# An antibody Fv against a glycogen-binding domain protein

The starting design is an antibody Fv set against an AMP-activated protein kinase glycogen-binding domain-containing protein from Verrucomicrobiota. All structures and binding outcomes here are computed predictions, not measurements.

Target: MKWNRLRRKNMKTKGEKVYTSFELKAPSAEEVMVCGDFTEWESKARRLRRLKSGLWKATLKLPRGDHQYRFKVDGMWLNDPSCSGQIDNGLGGLNSIVTVE

Starting design: VH: QVQLQQSGPDVVRPGVSVKISCKGSGYNFLSFTMHWVKQSHAKSLEWIGVIFPLIEEPKYNQKFKGKAAITVDKSSSTAYLELARLTSEDSAIYYCASISQDTGELYWGQGTSVTVSS VL: DIVLTQSPATLSVTPGDSVSLSCRASQTVRNFLHWYQQKSHESPRLLIKYASTLVSGIPSRFSGSGSGTDFTLSINSVETEDFGMYFCQQTRNYPLTFGAGTKLELK

Folding the sequences together gives this model.
Amino acid sequence: MKWNRLRRKNMKTKGEKVYTSFELKAPSAEEVMVCGDFTEWESKARRLRRLKSGLWKATLKLPRGDHQYRFKVDGMWLNDPSCSGQIDNGLGGLNSIVTVE
Amino acid sequence: QVQLQQSGPDVVRPGVSVKISCKGSGYNFLSFTMHWVKQSHAKSLEWIGVIFPLIEEPKYNQKFKGKAAITVDKSSSTAYLELARLTSEDSAIYYCASISQDTGELYWGQGTSVTVSS
Amino acid sequence: DIVLTQSPATLSVTPGDSVSLSCRASQTVRNFLHWYQQKSHESPRLLIKYASTLVSGIPSRFSGSGSGTDFTLSINSVETEDFGMYFCQQTRNYPLTFGAGTKLELK
Repeated sequence: MKWNRLRRKNMKTKGEKVYTSFELKAPSAEEVMVCGDFTEWESKARRLRRLKSGLWKATLKLPRGDHQYRFKVDGMWLNDPSCSGQIDNGLGGLNSIVTVE
Repeated sequence: QVQLQQSGPDVVRPGVSVKISCKGSGYNFLSFTMHWVKQSHAKSLEWIGVIFPLIEEPKYNQKFKGKAAITVDKSSSTAYLELARLTSEDSAIYYCASISQDTGELYWGQGTSVTVSS
Repeated sequence: DIVLTQSPATLSVTPGDSVSLSCRASQTVRNFLHWYQQKSHESPRLLIKYASTLVSGIPSRFSGSGSGTDFTLSINSVETEDFGMYFCQQTRNYPLTFGAGTKLELK
């Protein structure tokens, strides 16, 4: 019973959206956006909130799997410094990848 | 066209610091990342860290925290690696390497030899 | 840290031989595995990116294969300019790590 419940719960979380945090330390920035497949890139870009420390944060609910994104810092593109995984975006540049599990 | 020019070799005494420069030309410095790599006597390569010039934020291999400091000067398109409290184990060739976030192209500097001798 | 183990440490060959160099990761790096060549007194040169993508300008006798933890660099019909060191590197996780290298040398 307990094993079957745990197995069923794990199967129910497959494909569910999971809270995913995006963070960037950019104390001199005036605006930080996250743009990704999950925001339709720039169309629904998410603004990060700046903390007193100069750390910028946002939390989004994303489906499980790989997602591609970049930050936009005062209008300029930036790959996520906190992760090394990057993929060619087919347009000559690189996208950051986050794996939501 | 893209070039990474590193400062010349250094021969130094133990206990001092050294600062290596890597000047980029032929590209938009803010659209690149800058990595530093150590190559020791056994030919092994170790990643020291990376800096993102746009936000001036470095990330370090934990092994090099307290030893290495990575900075940039945006106005001169130059990255720096400072190595503190040198010992003979710091004797190596140090490379800068840069990746364009716009093209994915990778470029290497020519390397800077650091020799720590008594 | 992800440890990359390259084998063999040294590979002695005659020009015209075909060879394979191995790189094994201590945990999956997916396809975030890259191959470099380094000749004496030169900077590393990227040959293969993302396990199997040949970099523009690299001779087609070089190829890469594998995914996850087991990767191979192949050189079909070694030429004299191919002698030198070969390193694998992973970029899946920080810290970025390199293998210890395989020396390709004249028999």

Numbering is sequential along each chain and follows no antibody scheme. In the heavy chain, CDR-H2 covers a hydrophobic patch at target M76, L78 and P81, while CDR-H3 pairs with the backbone of target G92 to L94. The light chain gathers around the target loop from P81 to Q86.

Each trial mutates the parent, meaning the best design so far. Its mutations carry forward only if predicted binding improves.

## The Q86 loop and the L78 patch on the target

Trial 1 changes light-chain Y to W at position 50 and R to W at position 92. Y50 touches target Q86 and hydrogen-bonds to its backbone, and the R92 backbone bonds to target S84. In what direction, if any, would these mutations move binding?

Result: Upward, in the prediction, and this becomes the parent. W50 keeps the bond and also reaches target I87, D88 and L94, while W92 retains its backbone bond. Broader packing may help, though neither mutation is tested alone.

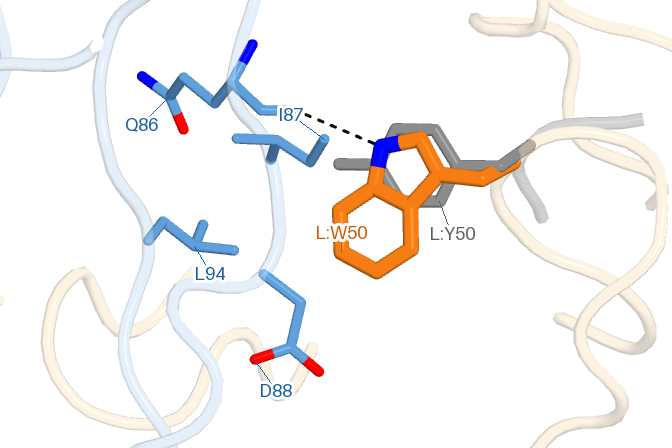
Light-chain Y to W at position 50, with the old side chain gray, the new one orange, and target Q86, I87, D88 and L94 blue. Throughout, dashed lines are the polar contacts of just the one model drawn; some don't hold up in repeat predictions, and the text doesn't count them.

Trial 2 changes heavy-chain I to Y at position 55 and I to T at position 99. I55 rests on target L78, and I99 grazes target L94. Does this pair strengthen the binder's hold?

Result: No, predicted binding gets much weaker. Y55 adds contacts with target L24, N79 and P81, and T99 stays marginal. However, heavy-chain F52 leaves target L78, and heavy-chain D102 loses its salt bridge to target R70. The larger ring may displace its neighbours.

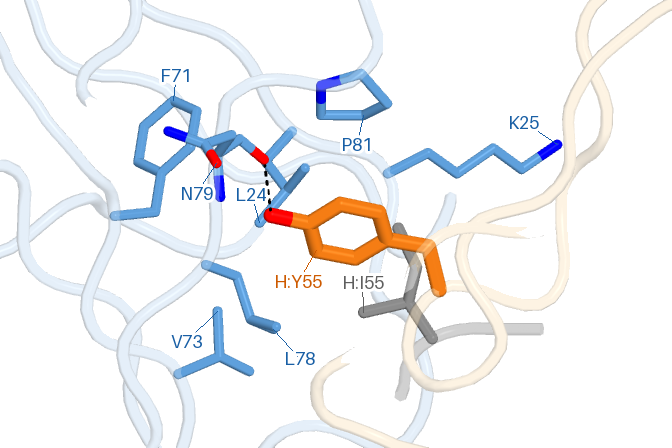
Heavy-chain I to Y at position 55, near target L24, L78, N79 and P81.

Trial 3 changes heavy-chain T to R at position 103 and light-chain Y to A at position 94. T103 pairs backbones with target G92. Y94 lies along target S82 to S84 and hydrogen-bonds to the P81 backbone. How does the variant compare with the parent?

Result: It is predicted to bind far worse. R103 makes no lasting contact, A94 only brushes target S84, and the binder shifts. Losing the tyrosine plausibly removes an anchor, although the arginine may contribute.

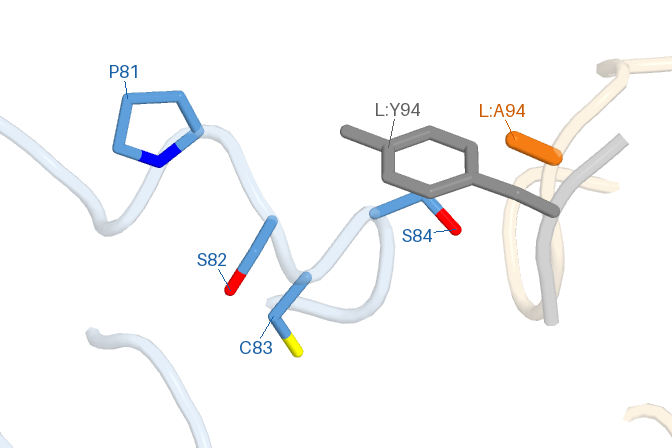
Light-chain Y to A at position 94, beside target P81 to S84.

Trial 4 changes heavy-chain I to V at position 55 and light-chain F to N at position 32. I55 contacts target L78, and F32 covers target G85, Q86 and I97. Which way, if at all, would binding move?

Result: Upward, as modelled, giving a new parent. V55 touches target A26 and L78, and N32 hydrogen-bonds to the target Q86 backbone. Light-chain W50 loses its own bond there and its contact with target I87, but light-chain W92 gains a backbone bond to target G85 and packing against I97. Smaller side chains may let neighbours settle closer.

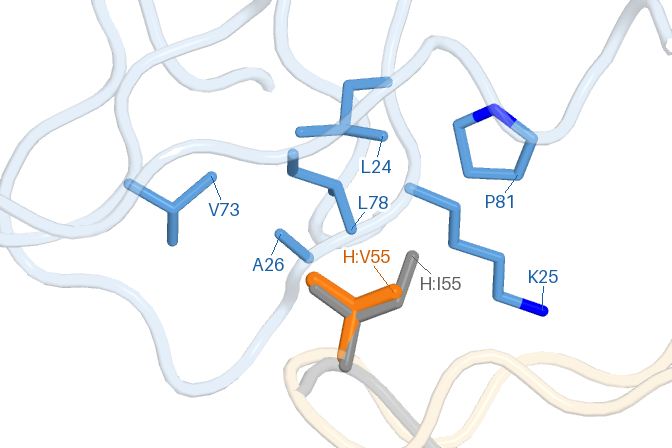
Heavy-chain I to V at position 55, near target A26, V73 and L78.

Trial 5 changes heavy-chain E to L at position 57 and T to S at position 103, plus light-chain W to Y at position 50. E57 skims target K25, T103 bonds to target G92, and W50 contacts target Q86, D88 and L94. Do these mutations strengthen the hold?

Result: Yes, predicted binding strengthens, and all three pass into the new parent. L57 rests on target P81, Y50 hydrogen-bonds to target Q86 while touching L94, and S103 only grazes target G92 and G93. The nonpolar contact with proline and the new bond may outweigh the losses.

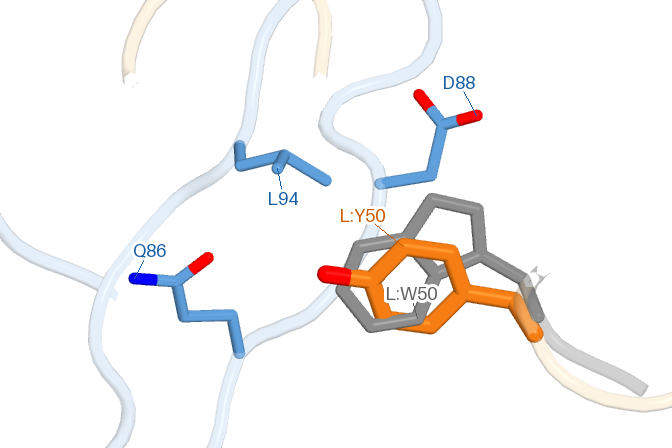
Light-chain W to Y at position 50, with target Q86, D88 and L94.

## The target's charged residues and the P81 to S84 stretch

Trial 6 changes heavy-chain F to Y at position 52 and Q to L at position 101, plus light-chain R to F at position 30. F52 covers target L78 and P81. Q101 touches target L78 and bonds to R70 and the N79 backbone. R30 forms a salt bridge with target D66 and a hydrogen bond with T99. How does binding compare with the parent's?

Result: It is far worse in the model. Y52 packs as before, but L101 loses the bond to target N79, and F30 finds no stable partner. The likely cost is polar bonding that nonpolar side chains cannot supply.

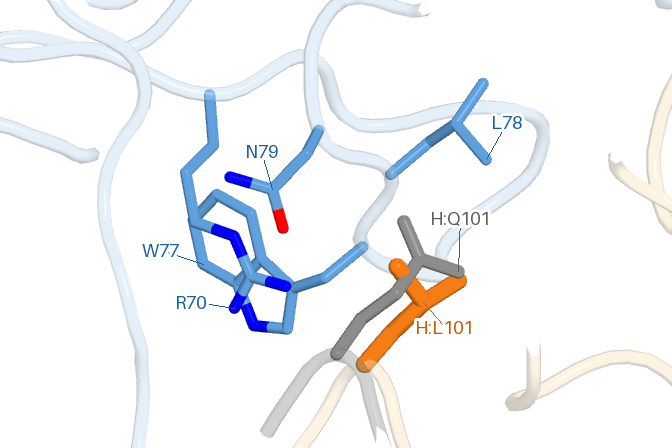
Heavy-chain Q to L at position 101, with target R70, W77, L78 and N79.

Trial 7 changes heavy-chain L to Y at position 54 and light-chain Y to E at position 50. L54 sits against target M76 and L78, while Y50 bonds to target Q86 and touches L94. In what direction, if any, would binding move?

Result: Downward, by prediction. Y54 trades target L78 for V73 and a hydrogen bond to D74. E50 loses the tyrosine's contacts and lies near target D88, where the negative charges probably repel.

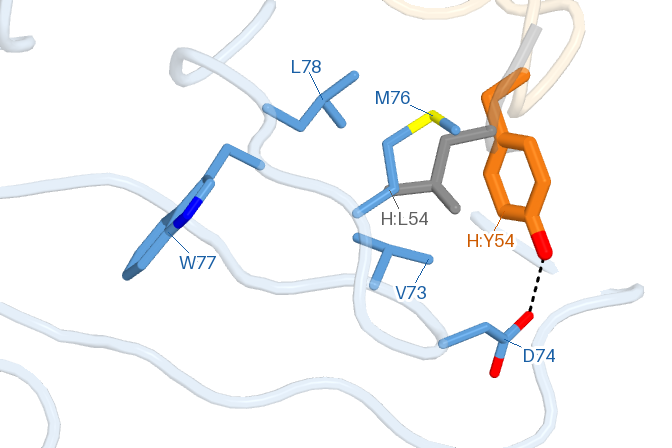
Heavy-chain L to Y at position 54, near target V73, D74, M76 and L78.

Trial 8 changes heavy-chain F to L at position 52 and light-chain Y to F at position 94. F52 contacts target L78 and P81, and Y94 bonds to target P81 while covering S82 to S84. Does the pair tighten the hold?

Result: No, computed binding is much weaker. Both replacements keep their packing partners, but F94 lacks the hydroxyl for the bond to target P81, and heavy-chain V55 loses target L78. Either loss could matter.

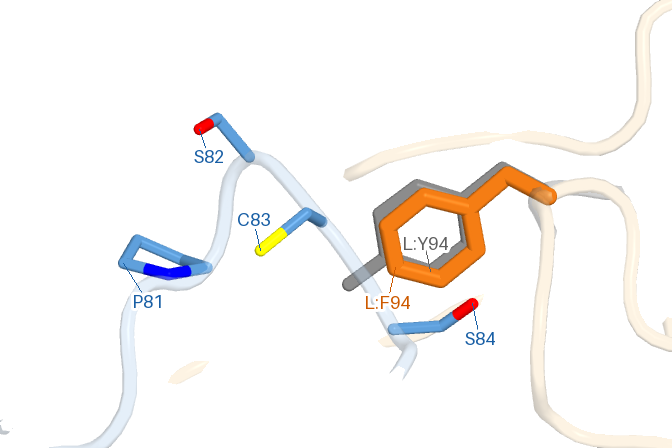
Light-chain Y to F at position 94, alongside target P81 to S84.

Trial 9 changes heavy-chain S to L at position 103 and G to N at position 104, plus light-chain Y to N at position 94. S103 and G104 skim target G92 to L94, while Y94 engages target P81 to S84. How does this variant compare with the parent?

Result: It is expected to bind far worse. All three replacements make only glancing contact, and heavy-chain Q101 and D102 lose their bonds to target R70, despite gaining contacts elsewhere. Replacing flexible glycine may distort CDR-H3, compounding the loss of the tyrosine ring.

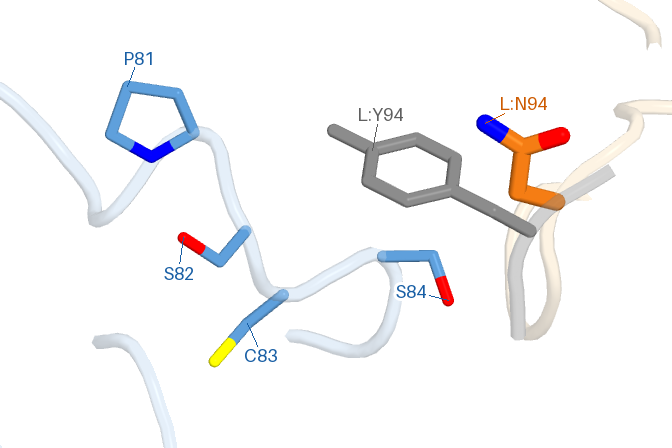
Light-chain Y to N at position 94, with target P81 to S84.

Trial 10 changes light-chain N to L at position 32 and Y to R at position 94. N32 bonds to the target Q86 backbone, and Y94 bonds to target P81 while covering S82 to S84. Which way, if any, would binding go?

Result: Downward, in the model. L32 touches target Q86 without bonding. R94 keeps the bond to target P81 but gives up S82 and C83, and light-chain R30 and T91 lose bonds to target T99 and S84, respectively. Arginine seems to replace tyrosine's hydrogen bond better than its flat ring.

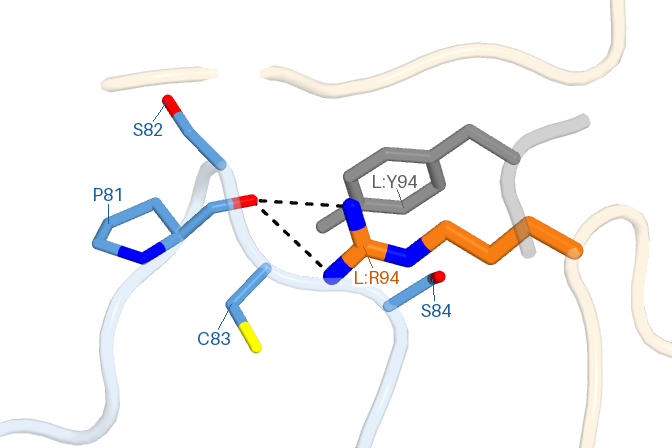
Light-chain Y to R at position 94, beside target P81 to S84.

Trial 11 changes heavy-chain F to L at position 52 and light-chain W to G at position 92. F52 covers target L78 and P81. W92 lies against target G85 and I97, with backbone bonds to S84 and G85. Do these mutations strengthen binding?

Result: No, predicted binding weakens greatly. L52 loses target P81, G92 keeps only the bond to target S84, and the salt bridge from heavy-chain D102 to target R70 disappears. Both smaller residues probably leave the interface underpacked.

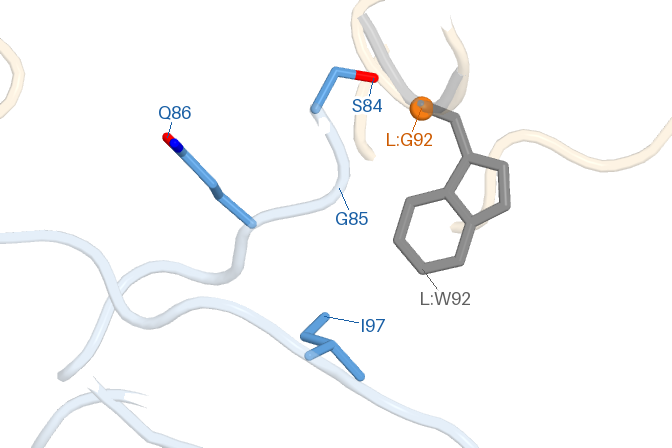
Light-chain W to G at position 92, with target S84, G85, Q86 and I97.

## CDR-H2 and the third loop of each chain

Trial 12 changes heavy-chain L to Y at position 54 and light-chain L to F at position 96. L54 contacts target M76 and L78, and L96 brushes target S84. How does binding compare with the parent's?

Result: It is predicted to be worse. Y54 again leaves target L78 for V73 and D74. F96 presses against target S84, while light-chain Y94 loses target C83. The added contacts apparently fail to repay those lost.

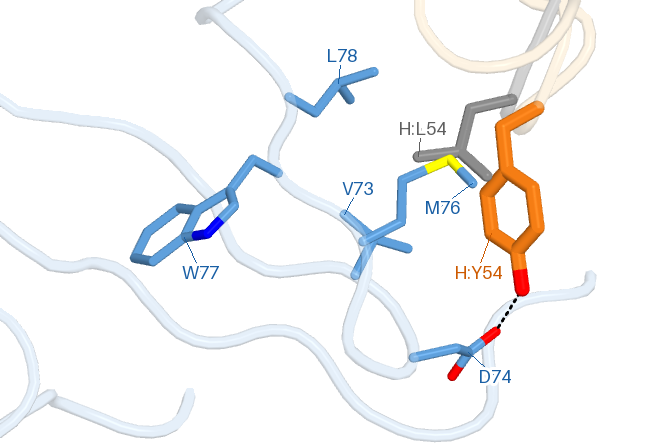
Heavy-chain L to Y at position 54, with target V73, D74, M76 and L78.

Trial 13 changes heavy-chain F to I at position 52, L to K at position 54 and S to V at position 100. F52 and L54 together cover target M76, L78 and P81, and S100 grazes target L94. In what direction, if any, would binding move?

Result: Steeply downward, by prediction. The binder cannot be placed reliably, so no contacts explain the drop. Losing a ring and bringing a charge to a hydrophobic patch are possible causes.

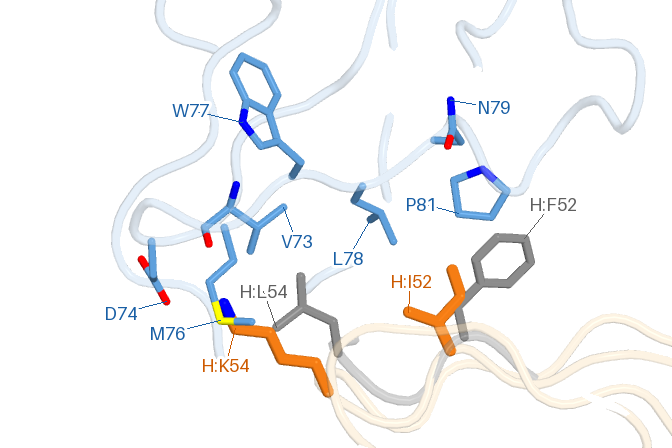
Heavy-chain L to K at position 54 and F to I at position 52, overlaid on the parent's pose near target M76, L78 and P81.

Trial 14 changes heavy-chain L to D at position 57 and light-chain Y to F at position 94. L57 rests on target P81, and Y94 bonds to that proline's backbone. Does this pair strengthen the hold?

Result: No, modelled binding gets weaker. D57 scarcely reaches target P81, and F94 loses the bond there while still covering target S82 to S84. A looser grip on the proline from both chains is the likely reason.

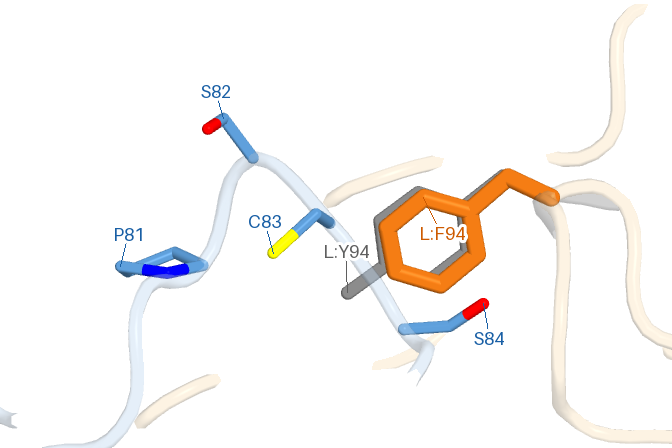
Light-chain Y to F at position 94, next to target P81 to S84.

Trial 15 changes heavy-chain V to S at position 55 and light-chain T to L at position 91. V55 nestles among target A26, V73 and L78, and the T91 backbone bonds to target S84 and G85. How does the variant compare with the parent?

Result: It is computed to bind far worse. S55 touches target K25 instead, and L91 loses the bond to target G85. Heavy-chain F52, L54 and L57 lose target L78, M76 and P81, respectively, suggesting that CDR-H2 slides without its nonpolar valine.

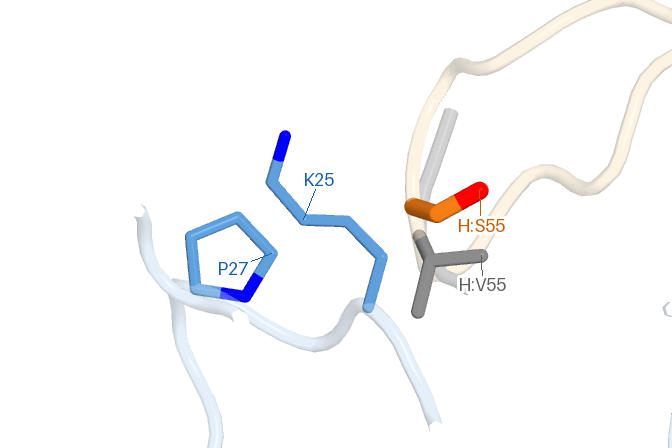
Heavy-chain V to S at position 55, with the parent overlaid on the new pose near target K25 and P27.

Trial 16 changes heavy-chain F to M at position 52 and light-chain T to L at position 91. F52 covers target L78 and P81, and T91 bonds to target S84 and G85. Which way, if at all, would binding move?

Result: Sharply downward, as predicted. M52 keeps the same partners, and L91 again loses the bond to target G85. Leucine may disturb the backbone pairing, or flexible methionine may fit less snugly than a ring, but the contacts hardly explain so large a fall.

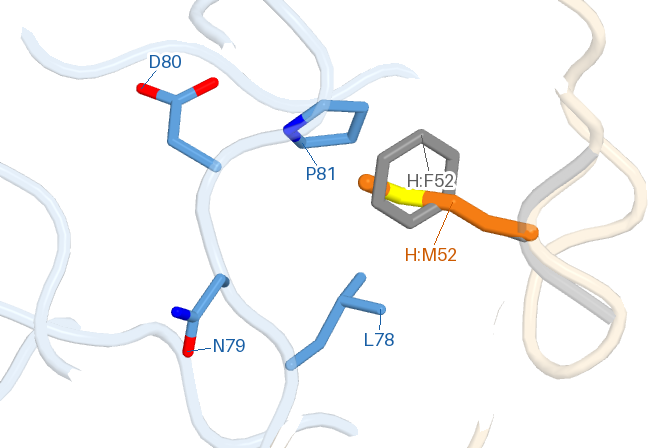
Heavy-chain F to M at position 52, beside target L78 to P81.

Trial 17 changes heavy-chain L to F at position 54 and light-chain Y to F at position 94. L54 touches target M76 and L78, and Y94 bonds to the target P81 backbone. Do these mutations tighten the hold?

Result: No, predicted binding weakens. F54 exchanges target L78 for V73, as tyrosine does, and F94 again lacks the bond to target P81. Rings at heavy-chain position 54 seem poorly shaped for this patch.

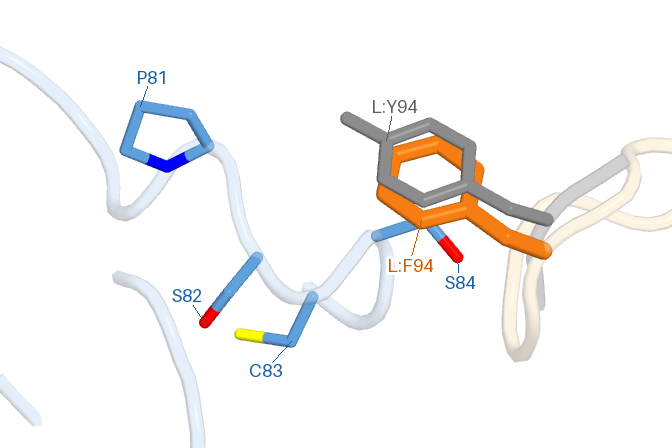
Light-chain Y to F at position 94, with target P81, S82, C83 and S84.

Trial 18 changes heavy-chain F to W at position 52 and D to S at position 102. F52 contacts target L78 and P81, while D102 forms a salt bridge with target R70 and pairs backbones with G93. How does binding compare with the parent's?

Result: It is worse in the prediction. W52 keeps the packing and S102 keeps the backbone bond, but neutral serine cannot form the salt bridge. That loss is a plausible cause, though the larger ring may also cost something.

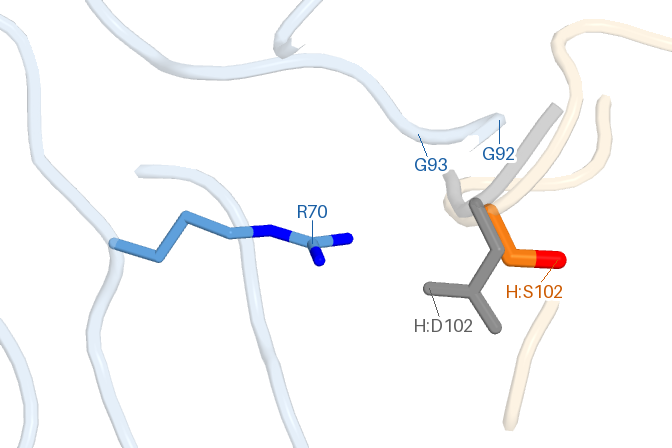
Heavy-chain D to S at position 102, with target R70, G92 and G93.

## The whole interface

The best design comes from trial 5 and is predicted to bind far better than the start, with a confidently modelled interface. It carries heavy-chain V55, L57 and S103 and light-chain N32 and W92, with light-chain position 50 back at its original tyrosine.

Final design: VH: QVQLQQSGPDVVRPGVSVKISCKGSGYNFLSFTMHWVKQSHAKSLEWIGVIFPLVELPKYNQKFKGKAAITVDKSSSTAYLELARLTSEDSAIYYCASISQDSGELYWGQGTSVTVSS VL: DIVLTQSPATLSVTPGDSVSLSCRASQTVRNNLHWYQQKSHESPRLLIKYASTLVSGIPSRFSGSGSGTDFTLSINSVETEDFGMYFCQQTWNYPLTFGAGTKLELK

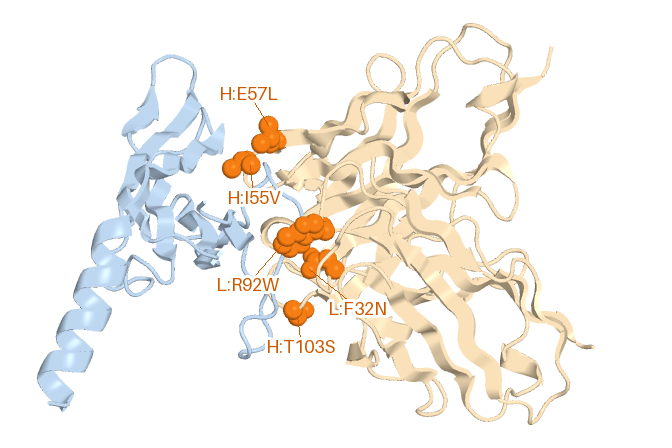
The final complex, with the target pale blue, the binder pale orange, and side chains that differ from the start as orange spheres.

Because every trial combines mutations, preferences at single positions remain inferences. Over target M76, L78 and P81, the predictions favor a close nonpolar fit from heavy-chain F52, L54, V55 and L57. Along target P81 to Q86, they favor light-chain Y94, which offers both a ring and a hydroxyl, with hydrogen bonds from light-chain N32, Y50 and the backbone of positions 91 to 93. Light-chain W92 adds a broad face against target I97.

They also favor keeping polar partners matched: heavy-chain D102 with target R70, light-chain R30 with target D66, and heavy-chain Q101 with the target N79 backbone.

In the heavy chain, the predictions argue against replacing F52, putting rings at 54 or 55, or making the hydrophobic contacts polar. In the light chain, they argue against an acid at 50 near target D88, leucine at 91, glycine at 92, and every tested substitute for Y94.